The binder covers a largely helical surface of a group-specific protein from Bacillus, where nonpolar side chains lie among charged and polar ones on two helical stretches and the loop between them.

Target sequence: MNQDTKRFIYNIEQKMAICFEEVSKSIQSGEQECFKNNILNILSDVSIMVRLTEVYMLIEQESTKELEQLQDKLVQGQIYFETEYTK

Starting minibinder, 90 residues: SLSPRQRRLLFRILRRRRDRLIRSGGSNERLRRRLERLANDPRYSPEQREVYRILARMVSDPPSDEEIRRLVEKMSRLGKDELAEILLVI

Folding the sequences together gives this model.
């Protein structure tokens, strides 16, 4: 796996970890209006990361096991956050 | 032109976007309006504008897998920059 792909994966993983942390804090806070707004902001960020990963894989013609795993994690995270928002 | 592997990946991407739209209630009026504005923007090629028009319709009426396959064929003729722009919008 080339260096550009390693850097891309690392950057996305770091941003996604921050998103999960922020959602966990929002759930624990119990403040309903702040929770909904925070989740919407996180969903916007996750949507961007999903798009960037899809573009990277498609346009750079790079498809590795690590990129597939990252994409699956992002999509599952997106579904999870959308589910929490609609509760 | 996209390779067979790239076409399969693009199909998977577009199907995921349809499924997400369905989970969110099957419509996104803000996205539809944005896609229609892009379809009328002369900065984009006629081919890219046509894709934006098709996508705007599909936001209102989620496509079947076969309709997605036809869209993949049309999108496979675009340049890489055009594809990236479209995928970052939807």
């Amino acid at each position: 796996m080339n260096q550009d792909t390693k850097r891309f994966i690392y950057n996305i993983e770091q941003k996604m970890a921050i998103c999960f942390e922020e959602v966990s804090k929002s759930i624990q806070s119990g403040e309903q209006e702040c929770f909904k707004n925070n989740i919407l902001n996180i969903l916007s960020d996750v949507s961007i990361m999903v798009r960037l990963t899809e573009v990277y894989m498609l346009i750079e013609q790079e498809s590795t096991k690590e990129l597939e795993q990252l994409q699956d994690k992002l999509v599952q995270g997106q579904i999870y956050f959308e589910t929490e928002y609609t509760k | 032109s996209l390779s067979p592997r790239q076409r399969r990946l693009l199909f998977r991407i577009l199907r995921r976007r349809r499924d997400r739209l369905i989970r969110s209630g099957g419509s996104n009026e803000r996205l539809r309006r944005r896609l229609e504005r892009l379809a009328n923007d002369p900065r984009y090629s006629p081919e890219q504008r046509e894709v934006y028009r098709i996508l705007a319709r599909m936001v209102s009426d989620p496509p079947s897998d076969e309709e997605i396959r036809r869209l993949v064929e049309k999108m496979s003729r675009l340049g890489k920059d055009e594809l990236a722009e479209i995928l970052l919008v939807i």

Every structure and outcome here reflects a computational prediction of the interface, not an experiment. Each variant is made from the baseline, the best design so far, and compared with it.

R16L is predicted to be severely damaging. Arg16, on binder helix 1, hydrogen-bonds to target Gln71 and rests against both Gln71 and Val75, whereas leucine only grazes Gln71. Binder Gln6 also loses target Gln61, and binder Arg12 switches its salt bridge from Glu68 to Asp72. The site appears to need arginine's reach and polar tip.

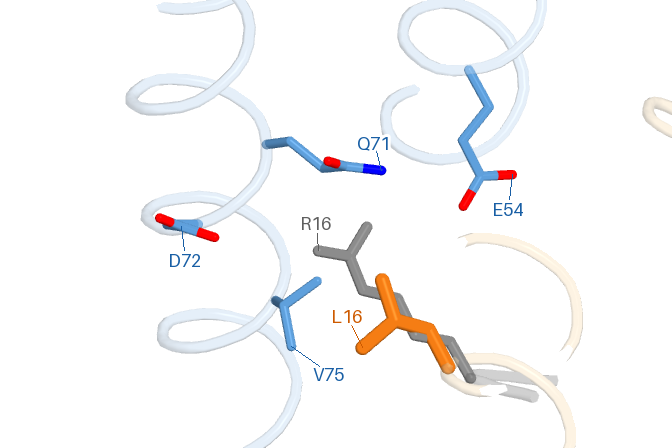
R16L is shown with the old side chain in gray, the new one in orange, and target Glu54, Gln71, Asp72 and Val75 in blue. Here and below, any dashes link polar atoms that lie close in one sampled model; only those that persist from model to model count as bonds in the text.

N28Y is predicted to be tolerated, with little change either way. Neither asparagine nor tyrosine at this helix 2 position keeps contact with the target, which may explain the indifference. The mutation is not retained.

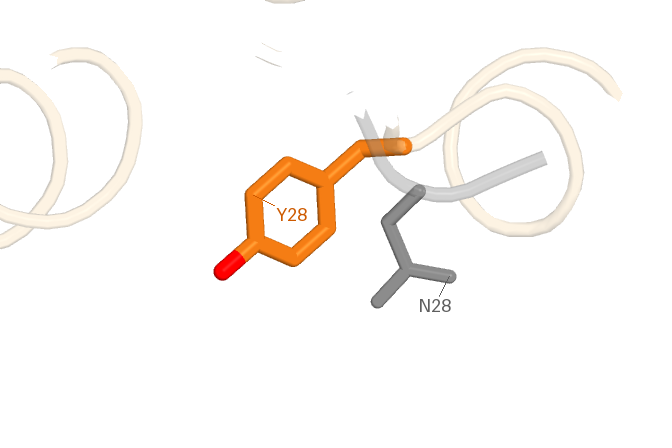
N28Y is shown with no target residue near enough to draw.

K80V + L88Q is computed to be highly unfavorable. On binder helix 5, Lys80 lies against target Ile59, and Leu88 against target Arg51 and Val55. The variant cannot be placed reliably on the target. A polar amide may be a poor partner for Val55, but the two mutations' effects cannot be separated.

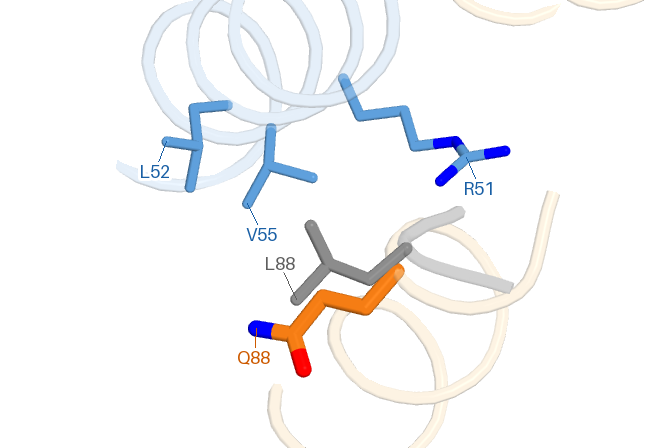
L88Q is overlaid on the baseline pose beside target Arg51, Leu52 and Val55.

For L10K, the prediction is strongly damaging. Binder Leu10 makes a nonpolar contact from helix 1 to target Leu58, and with lysine no dependable binding arrangement emerges. Burying a charge against leucine is the likely cost.

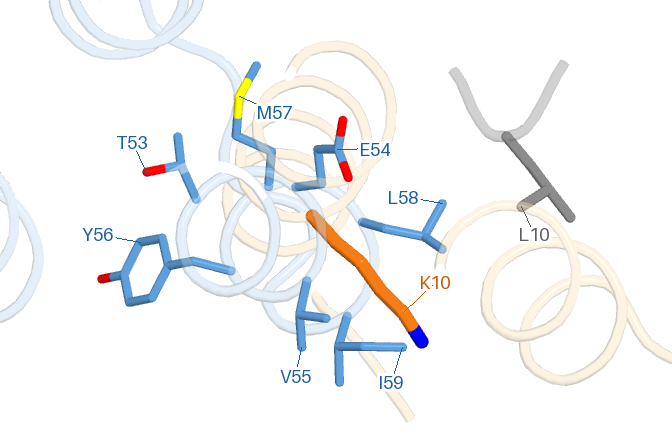
L10K is superimposed on the baseline pose near target Thr53 through Ile59.

Shortening a side chain with L88A is computed to be very unfavorable. The binder's position becomes uncertain, probably because a methyl group cannot fill the space that Leu88 occupies against target Arg51 and Val55. Losing this leucine could therefore suffice to explain K80V + L88Q.

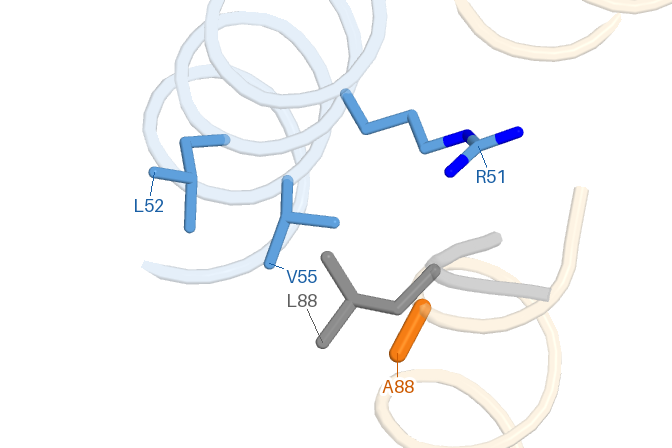
L88A is overlaid on the baseline pose with target Arg51, Leu52 and Val55.

Together, I13Y + R17F are predicted to be severely damaging. Both original helix 1 residues engage target Glu54, Ile13 by packing and Arg17 through a salt bridge, although Arg17 also lies near the like charge of target Arg51. The variant has no convincing pose. Aromatic bulk, the missing salt bridge or both may outweigh any relief from repulsion.

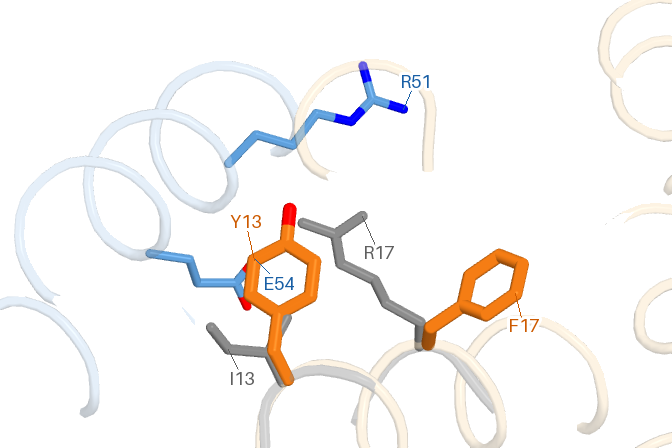
I13Y + R17F is superimposed on the baseline pose beside target Arg51 and Glu54.

L87K is computed to be strongly unfavorable. Leu87 on binder helix 5 covers target Val55, and the lysine variant finds no well-defined placement. As at binder position 10, a charge seems ill suited to a hydrocarbon partner.

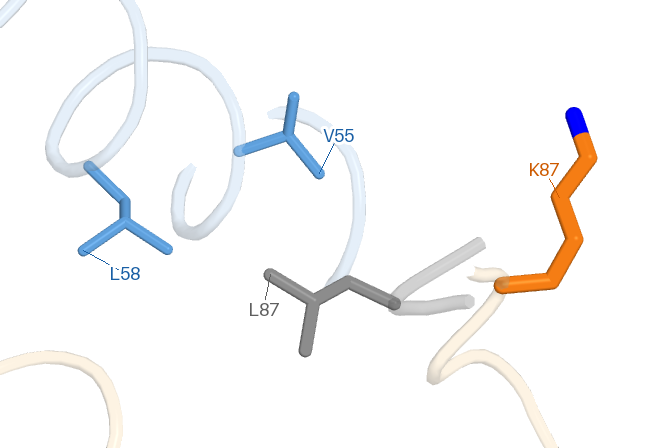
L87K is overlaid on the baseline pose near target Val55 and Leu58.

The pair R5K + R16M is predicted to be highly damaging. On helix 1, Arg5 only brushes target Ser63, while Arg16 donates a hydrogen bond to target Gln71 that methionine cannot supply. The modelled complex becomes unreliable. The earlier R16L result points toward position 16, though R5K may contribute.

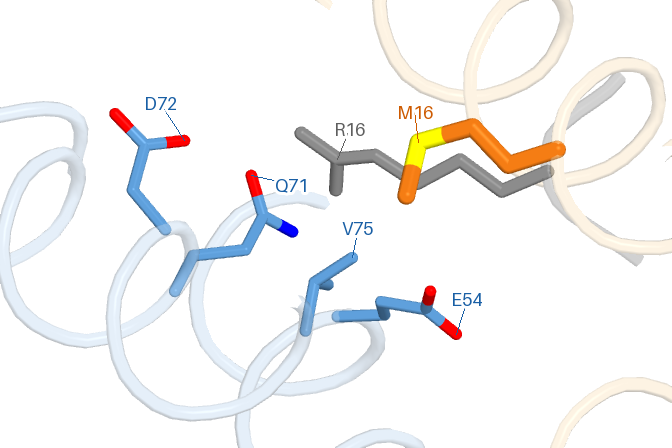
R16M is placed on the baseline pose among target Glu54, Gln71, Asp72 and Val75.

With L10F + L88H, the computed outcome is very unfavorable. The binder gives up the leucines that meet target Leu58, Arg51 and Val55, and its docking becomes doubtful. Flat rings may fit poorly where branched side chains sat, but either mutation could be responsible.

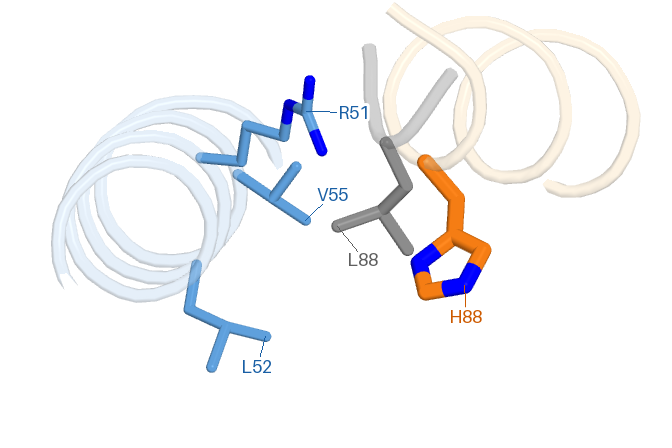
L88H is overlaid on the baseline pose beside target Arg51, Leu52 and Val55.

Q6Y is predicted to be severely damaging. Gln6, early in binder helix 1, hydrogen-bonds to the backbone of target Leu58 and nestles against Leu58 and Gln61. Tyrosine yields no trustworthy pose, perhaps because its rigid ring cannot reproduce the fit of the slimmer amide.

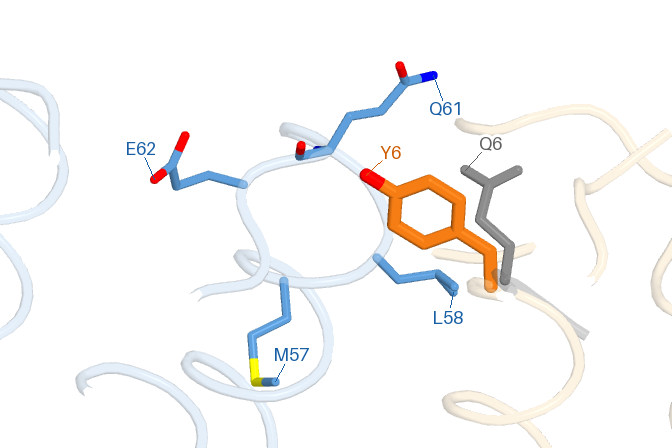
Q6Y is shown with target Met57, Leu58, Gln61 and Glu62.

L71A is predicted to be advantageous. Binder position 71 lies on helix 4, and neither leucine nor alanine there has a lasting target contact, so the contacts do not explain the gain. L71A is carried forward in the new baseline.

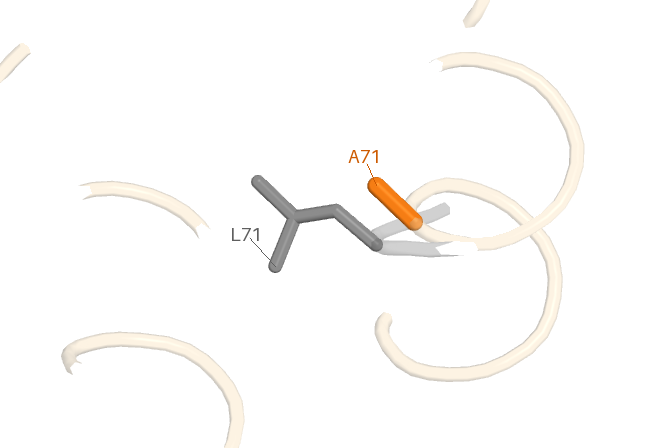
L71A is shown with no target residue within drawing range.

On this background, N28Y + K80I is computed to be favorable. Binder position 28 still makes no steady contact, but Ile80 touches target Leu58 and Ile59, where lysine met only Ile59. Elsewhere, binder Arg5 gains a hydrogen bond to the backbone of target Gln61, and binder Ala84 settles against target Val55. Since N28Y alone changed little, fuller nonpolar packing by Ile80 is the likelier cause, although K80I is not tested alone. Both mutations join L71A in the baseline.

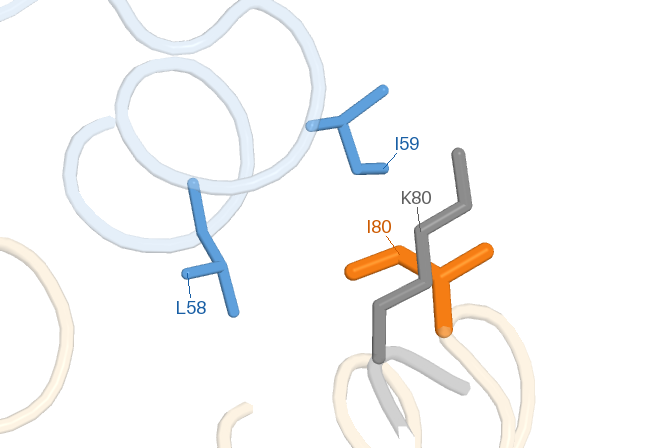
K80I is shown beside target Leu58 and Ile59.

Repeated on the updated baseline, R16L is predicted to be strongly damaging. Here binder Arg16 forms a salt bridge with target Asp72 as well as its hydrogen bond to Gln71. With leucine, the binder adopts a different pose, in which Leu16 meets target Asp4, Phe8 and Tyr56. This suggests that arginine's polar contacts help fix where the binder sits.

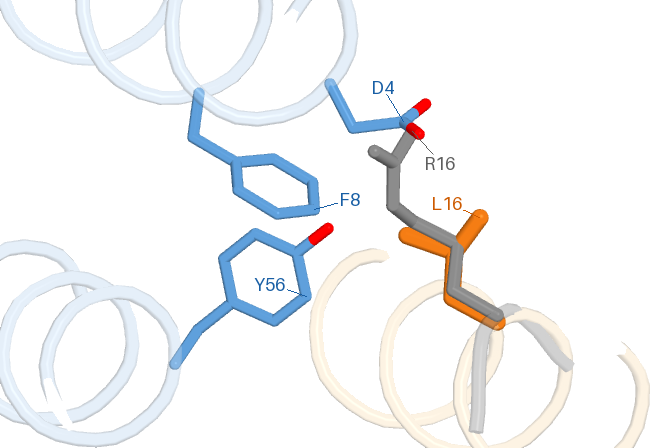
R16L is shown with the old binder laid onto the new pose, near target Asp4, Phe8 and Tyr56.

R16L + R30K is computed to be highly unfavorable. Arg30 on binder helix 2 has no persistent target partner, whereas replacing Arg16 removes the group that engages target Gln71 and Asp72. No reliable pose remains. R16L is already harmful alone, but that does not make R30K harmless.

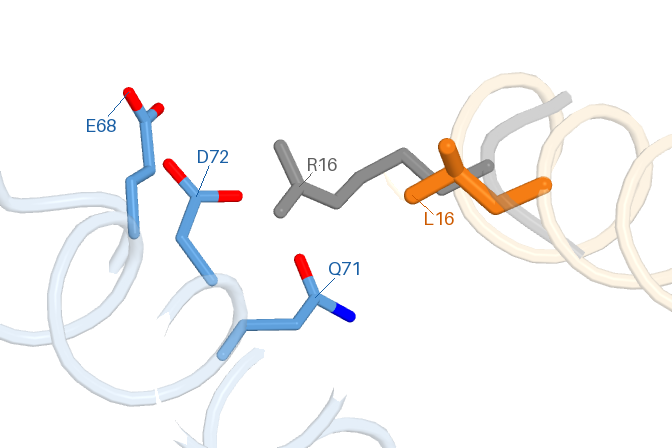
R16L is shown with target Glu68, Gln71 and Asp72.

The prediction for I13T + R34Q is severely damaging. Binder Thr13 still touches target Glu54, and glutamine at helix 2 position 34 removes a positive charge near target Arg51. However, binder Arg16 loses its salt bridge to Asp72, and binder Ala84 loses contact with Val55. The smaller, more polar threonine may subtly alter how the binder seats, but neither mutation is isolated.

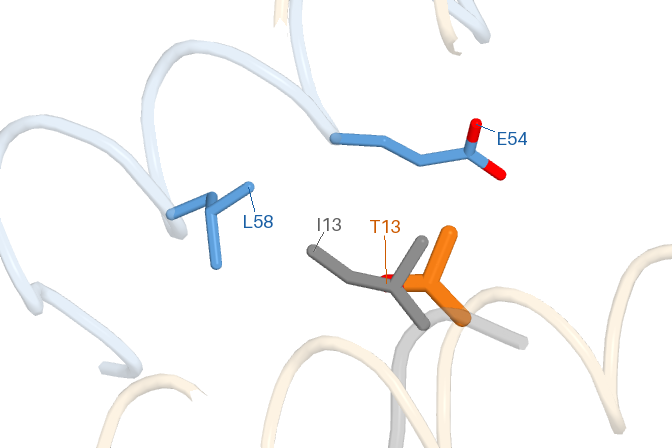
I13T is shown beside target Glu54 and Leu58.

By itself, R30K is predicted to be strongly damaging. The binder can no longer be positioned with confidence, even though the charge is conserved and Arg30 has no steady hold on the target. The interface contacts offer no explanation.

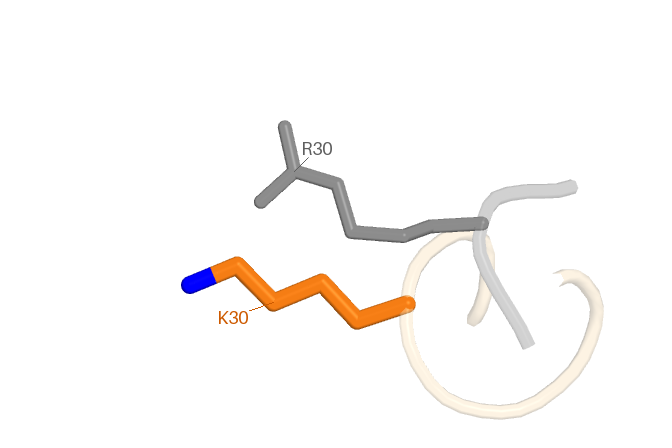
R30K is overlaid on the baseline pose, with no target residue close enough to draw.

R20F + V89A is computed to be very unfavorable. On binder helix 1, Arg20's salt bridge to target Glu54 gives way to a phenylalanine contact with target Gln78. On helix 5, alanine loses Val89's glancing contact with target Arg51. Binder Leu9 also parts from target Leu58. The lost charge pair is a plausible cause, though V89A may share the blame.

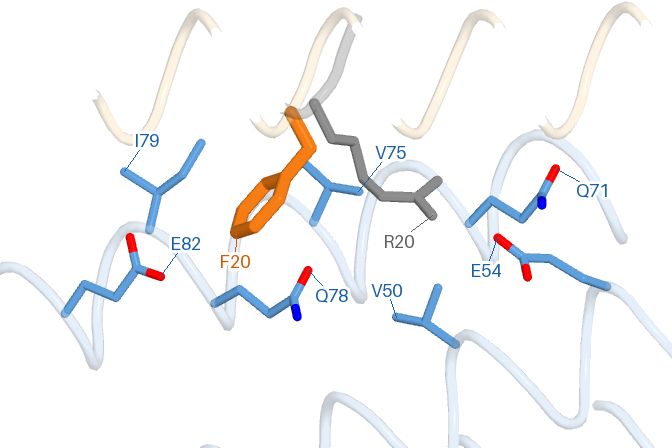
R20F is shown among target residues including Glu54, Val75, Gln78 and Ile79.

The best design overall carries N28Y + L71A + K80I and is predicted to be far better than the start, with a confidently modelled interface.

Final sequence: SLSPRQRRLLFRILRRRRDRLIRSGGSYERLRRRLERLANDPRYSPEQREVYRILARMVSDPPSDEEIRRAVEKMSRLGIDELAEILLVI

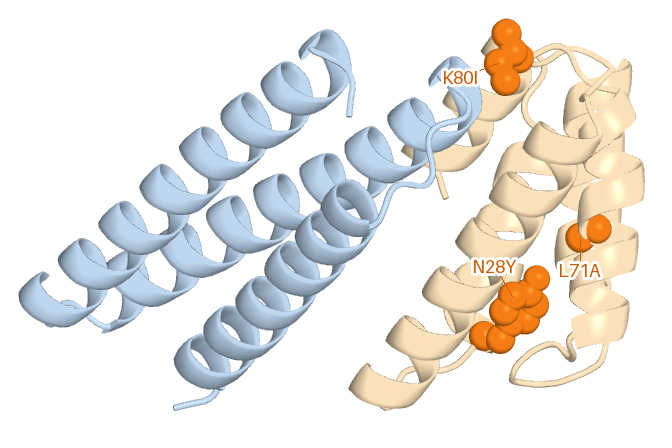
The final complex shows the target in pale blue and the binder in pale orange, with the N28Y, L71A and K80I side chains as orange spheres.

The predictions favor a binder that covers target Val55, Leu58 and Ile59 with aliphatic side chains. Binder Leu9, Ile80, Ala84, Leu87 and Leu88 provide this cover in the final model, and leucine is also preferred at position 10. Beside the target loop, the binder's Gln6 is favored over tyrosine, and its Arg5 reaches the backbone of target Gln61.

On the acidic part of the surface, the predictions favor long, positive side chains from helix 1. Binder Arg16, paired with target Gln71 and Asp72, has the clearest support. Binder Arg12 meets target Glu68, while binder Arg17 and Arg20 pair with target Glu54 alongside the packing of Ile13.

The computed outcomes argue against putting lysine at binder position 10 or 87, shrinking Leu88, or trading the helix 1 salt bridges for nonpolar side chains. They also favor keeping binder Arg30 and Ala71, which matter in the models despite having no steady contact with the target.